Researcher: The target is a flavin mononucleotide-binding protein from Flavobacteriaceae: METMTSTDSTQILAENYIGRLGYFSRERVEIIPITYYFDPEHNSVLSYSGQGNKIEAMRKNPLVSFQVDEITNLEKWKSVLIYGRFEELTGIDAKHMLRIFSQGVKKVIKNKEHSYPDFIQNFSSKEESSDTPIVFRINIDELAGRERV

The starting minibinder is: SKDSKEFINLLKDYAKGKDPKEVAKKLRDVFDREGMTDNPNVKKMADNFIKKVENGKPLKKFARILILIIILFFYDDDDPDFDFDAILDLIFQ

Co-folded model of the target and the binder:
Amino acid sequence: METMTSTDSTQILAENYIGRLGYFSRERVEIIPITYYFDPEHNSVLSYSGQGNKIEAMRKNPLVSFQVDEITNLEKWKSVLIYGRFEELTGIDAKHMLRIFSQGVKKVIKNKEHSYPDFIQNFSSKEESSDTPIVFRINIDELAGRERV
Amino acid sequence: SKDSKEFINLLKDYAKGKDPKEVAKKLRDVFDREGMTDNPNVKKMADNFIKKVENGKPLKKFARILILIIILFFYDDDDPDFDFDAILDLIFQ
């Protein structure tokens, strides 16, 4: 197992659109998958969510972790772990960043997948929205990549 | 594309108070032409979205599924007819 360079770790973030968000909720650490876009301009991970316990928890304690991986098998994998802080966006910033998120995610999906319908299973069965979106970013405090090749 | 323009116009009509059931029927036709009913998981997502329109729910109350549909099927950087800002205005109004 080897340490990745910052450049290689950032590339893994840029080439993927699903990661795992870790946050404190009451007396428990929760981990959930989210759809994201890595925004290199602000060195942050953009996403959106519905209202709910996740958002309330991160408002109370903004310390989060975020993880992305590319795993072929036990002998070939890459994993990037982020230590960061939740920041909720409001008003015109939220609208602007949601546009950036949507444009960015589309391009990443297009580059990574050749057929849109085939990957839909990863989205439609896991996400449910009933409210105006909460747009947020994870401000990256520290990034560590590990790999086995 | 003609389907992207029709989709946006249907959402604008919906926000202006057009009959939700009429809008939902037209959206189903658009989704069928885009092939969104061919895959069971896409069909489930599409049916869920159309049901919310049919029930008259405000767009901002189901914006997450709306954004996903736009990203996957309708948004194109090269399409001058796709007015994403108009949809964002409807969501954040």

Modeller: All structures and outcomes here are computed predictions, not measurements, and real binding may differ.

Researcher: Does the binder substitution I67E loosen its hold on the target?

Modeller: Yes, the predicted hold weakens. In helix 4, I67 rests against target Y48 and L98. Glutamate hydrogen-bonds to target S102 but loses L98, probably a poor trade that puts charge in a hydrophobic patch.

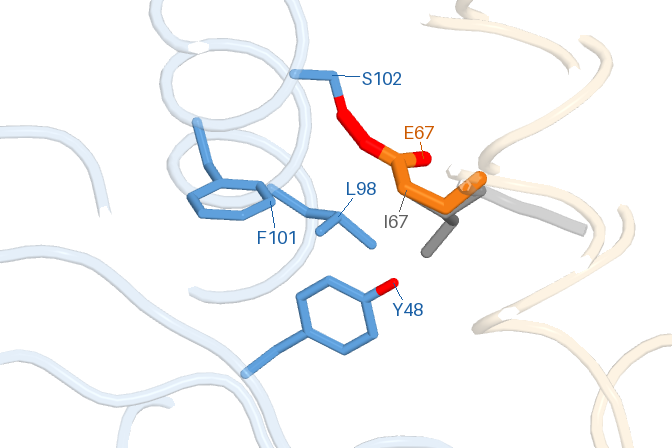
I67E beside target Y48, L98 and S102, with the old side chain gray, the new orange and target residues blue. These views use one predicted model apiece and draw its polar contacts as dashes; the text counts only contacts that most of the models share.

Researcher: Would ordering R64K give me a better binder?

Modeller: No, an equivalent one is predicted. Lysine at this helix 4 position keeps the packing and backbone hydrogen bond with target Y48. The salt bridge to target E127 disappears, so it seems dispensable.

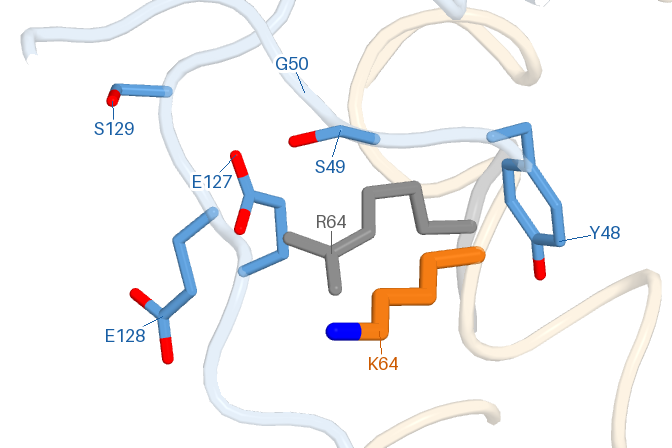
R64K near target Y48 and E127.

Researcher: Your call on R64Y+F73Y: keep, cut or indifferent?

Modeller: Indifferent; modelled binding is flat, so the starting design remains the current lead. Y64 retains target Y48 and trades the E127 bridge for packing against F123. Binder residue 73 only grazes target K106 either way.

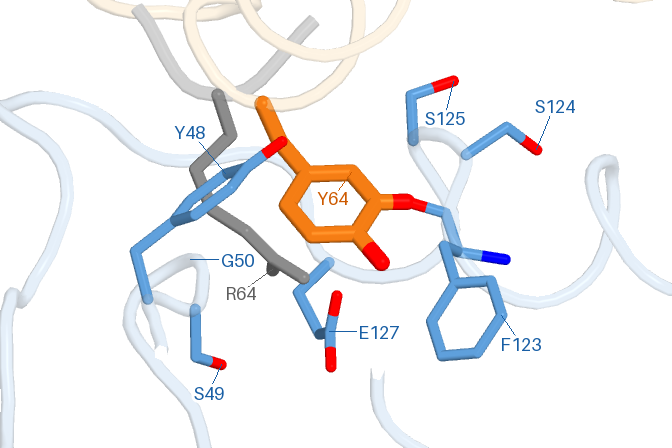
R64Y near target Y48, F123 and E127.

Researcher: Would I67Y+F84E be expected to raise or lower binding?

Modeller: Lower it sharply, by prediction. Binder I67 touched target Y48 and L98, while F84 in helix 5 lay against target R99 and S102. This variant cannot be placed reliably, so its contacts are unknown, and neither substitution can be blamed alone.

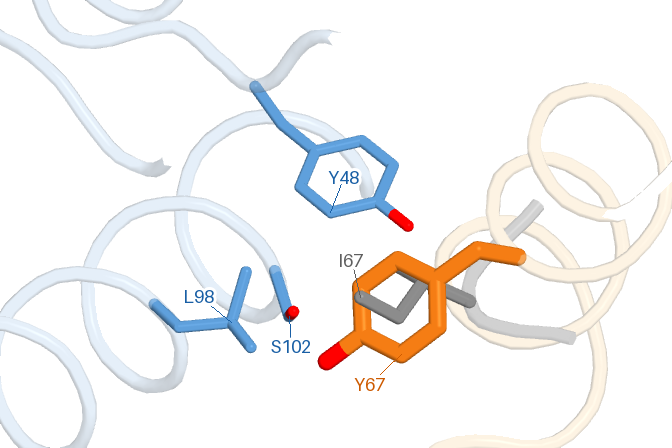
I67Y with target Y48, L98 and S102.

Researcher: Does Y75L weaken or strengthen the grip?

Modeller: It strengthens the predicted grip and becomes the current lead. The loop tyrosine hydrogen-bonded to target Q103 and leaned on Q103 and K106. Leucine nestles against S102 and Q103, suggesting that a compact hydrophobic fit matters more than that bond.

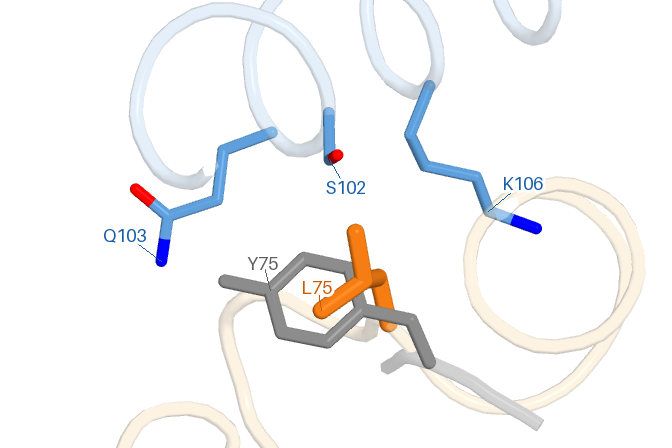
Y75L beside target S102, Q103 and K106.

Researcher: Does adding F84S reduce the hold?

Modeller: Yes, the computed hold falls greatly. The phenylalanine covered target R99 and S102, whereas serine hardly reaches R99. The ring's broad nonpolar surface is probably what is missed.

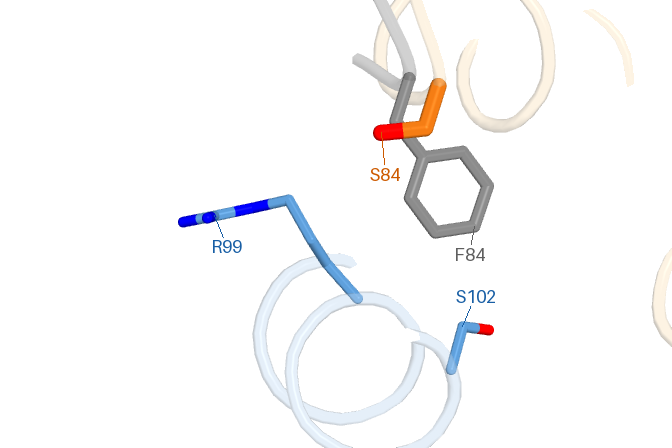
F84S beside target R99 and S102.

Researcher: Would I get a better binder by ordering L75I?

Modeller: No, the prediction is an equivalent binder, so leucine stays. Isoleucine keeps target S102 and Q103 and adds K106; either aliphatic shape appears to suit this loop.

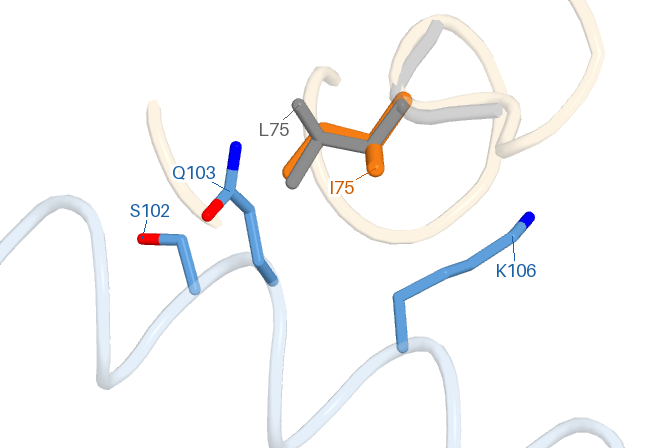
L75I beside target S102, Q103 and K106.

Researcher: Keep, cut or indifferent on F84Q+F92Q?

Modeller: Cut; predicted binding is far worse. Both helix 5 rings go: F84 from target R99 and S102, and F92 from target A94, K95, L98 and T132. No dependable bound arrangement emerges, so lost hydrophobic packing is only a plausible explanation.

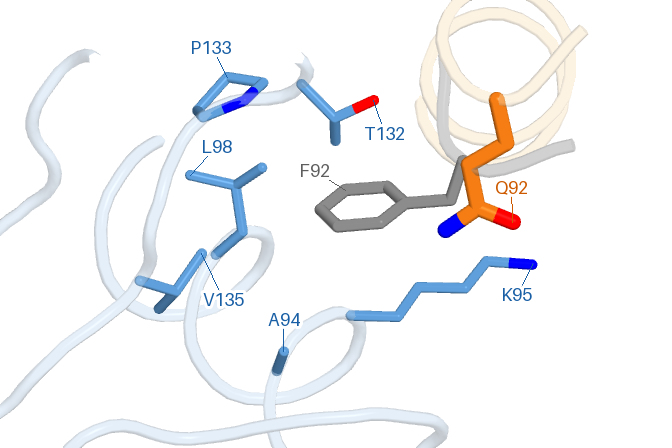
F92Q with target A94, K95, L98 and T132.

Researcher: Relative to the current lead, should R64N+L72I+F92L raise or lower binding?

Modeller: It is expected to raise it, and all three carry forward. Binder N64 hydrogen-bonds to target Y48 through its side chain, where arginine used its backbone. In helix 4, I72 keeps target Y116 and K106 and adds F119 and I120. L92 retains target K95 and L98, exchanging A94 and T132 for P133. This variant alone cannot apportion the credit.

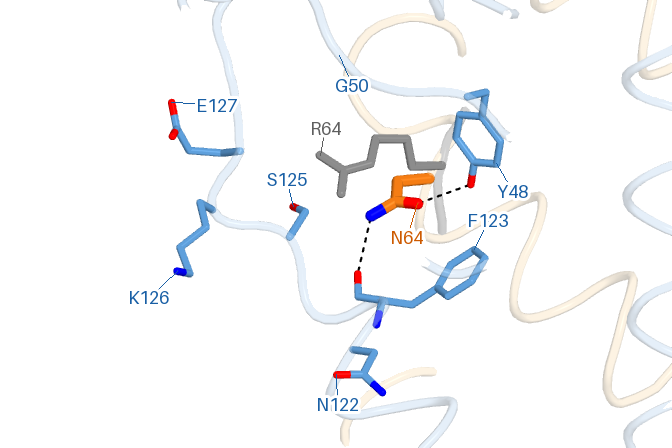
R64N near target Y48, F123 and S125.

Researcher: Is the hold reduced by I71W+I72L?

Modeller: Yes, severely in the prediction. In helix 4, I71 fitted against target S102, V105, K106 and F119. Tryptophan reaches F101 and I109, but both substituted residues lose target F119. The bulky ring may disturb that fit, though its effect is not isolated.

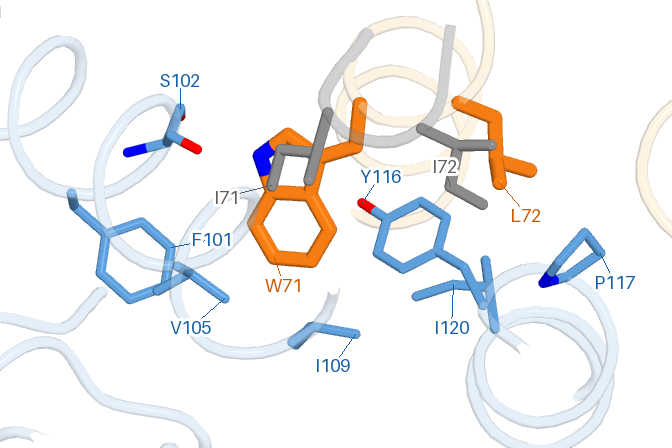
I71W+I72L among target F101, V105, I109, Y116 and I120.

Researcher: Would N64Y+D85E be a better binder to order?

Modeller: No, it is predicted to be worse. Y64 touches target S124 and E127 but bonds to Y48 through its backbone again. In helix 5, E85 keeps the salt bridge to target R99 and adds one to K95. Losing asparagine's bond may outweigh these additions.

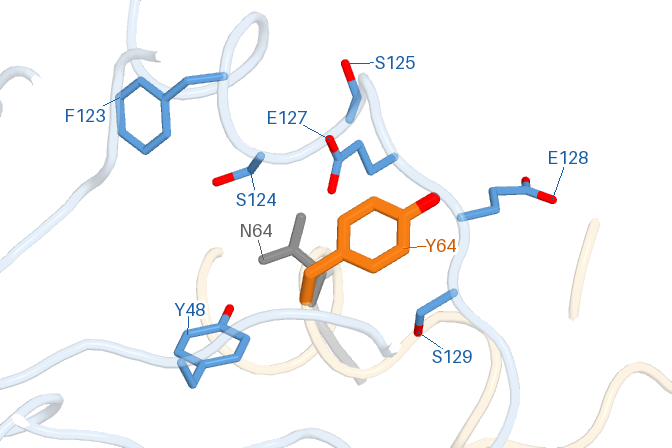
N64Y near target Y48, S124 and E127.

Researcher: What about K61N: keep, cut or indifferent?

Modeller: Indifferent; computed binding is about level, so lysine stays. This loop position swaps a salt bridge with target D131 for a backbone hydrogen bond to S129 and packing against S129 and S130. Binder K52 also gains a bridge to target E128, so the changes may cancel.

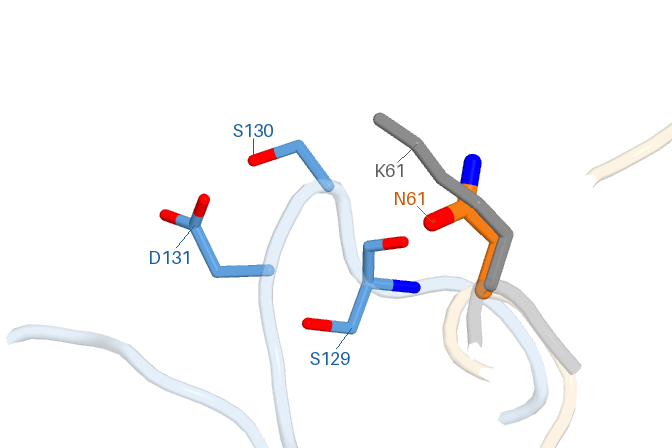
K61N beside target S129, S130 and D131.

Researcher: Is N64R+I67L+L75F likely to weaken or strengthen the grip?

Modeller: It weakens the modelled grip considerably. R64 loses the hydrogen bond to target Y48 while reaching E128, L67 keeps isoleucine's partners, and F75 loses target S102. Binder L68 also leaves target I120. Several losses may add up, but the contacts identify no single cause.

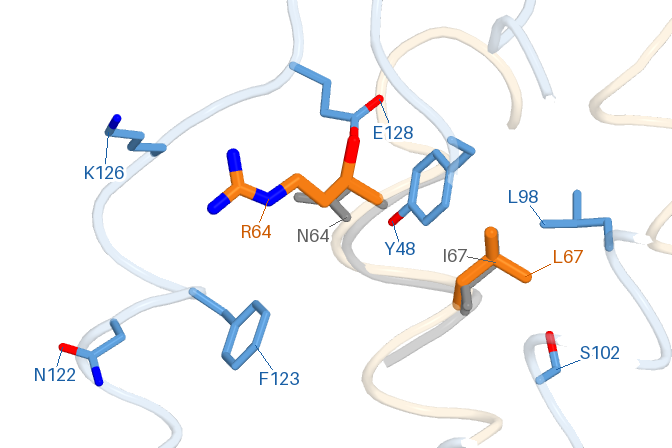
N64R+I67L near target Y48, L98 and E128.

Researcher: Would N64F alone raise or lower binding?

Modeller: Lower it, according to the prediction. Phenylalanine lies against target Y48, S49 and S129, but can hydrogen-bond only through its backbone. This single substitution supports the inference that asparagine's small polar side chain suits Y48.

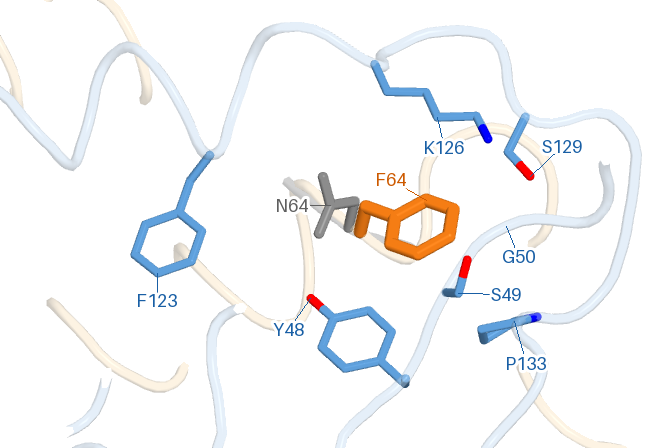
N64F near target Y48, S49 and S129.

Researcher: Does N41I+I72V weaken or strengthen the grip?

Modeller: It strengthens the predicted grip, making this the current lead. In helix 3, N41 only brushed target P117 and I120; isoleucine settles against both and Q121. V72 keeps all of I72's partners, while binder M36 and M45 gain target Y116 and I120, respectively. Wider hydrophobic coverage may explain the gain, though neither substitution is tested alone.

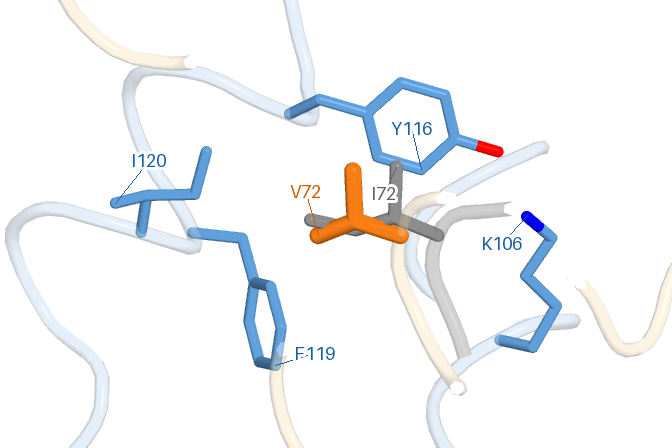
I72V beside target K106, Y116, F119 and I120.

Researcher: Which design is best overall?

Modeller: That one, carrying N41I+R64N+L72V+Y75L+F92L and predicted to bind far better than the start: SKDSKEFINLLKDYAKGKDPKEVAKKLRDVFDREGMTDNPIVKKMADNFIKKVENGKPLKKFANILILIIIVFFLDDDDPDFDFDAILDLILQ

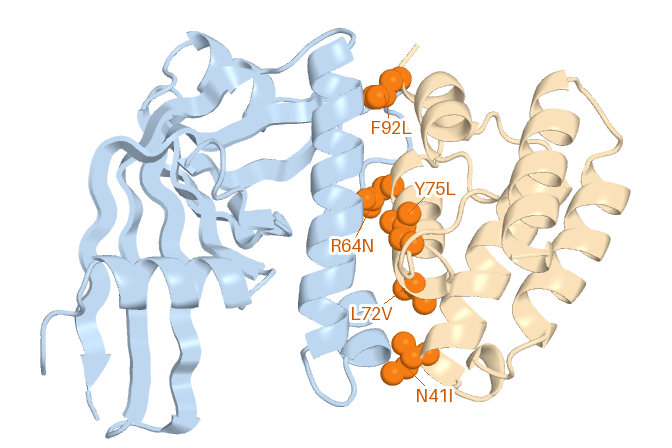
The final complex, with the target pale blue, the binder pale orange and side chains differing from the start as orange spheres.

Researcher: What does this target want from a binder?

Modeller: The predictions favor a closely fitted hydrophobic face. On helix 4, that means isoleucine at 67 against target Y48 and L98, isoleucine at 71 against V105 and F119, and valine or isoleucine at 72 against Y116, F119 and I120. Binder I41 extends this face toward target P117, and leucine or isoleucine at 75 covers target S102 and Q103. On helix 5, they favor phenylalanine at 84 over target R99 and S102, with nonpolar residues at 88 and 92 beside target L98.

Among polar contacts, they favor asparagine at 64, bonded to target Y48. Binder D85 and D89 pair with target R99 and K95, although extra salt bridges bring no clear benefit. The predictions argue against charge at 67, polar replacements at 84, large residues in place of N64 and, less certainly, tryptophan at 71.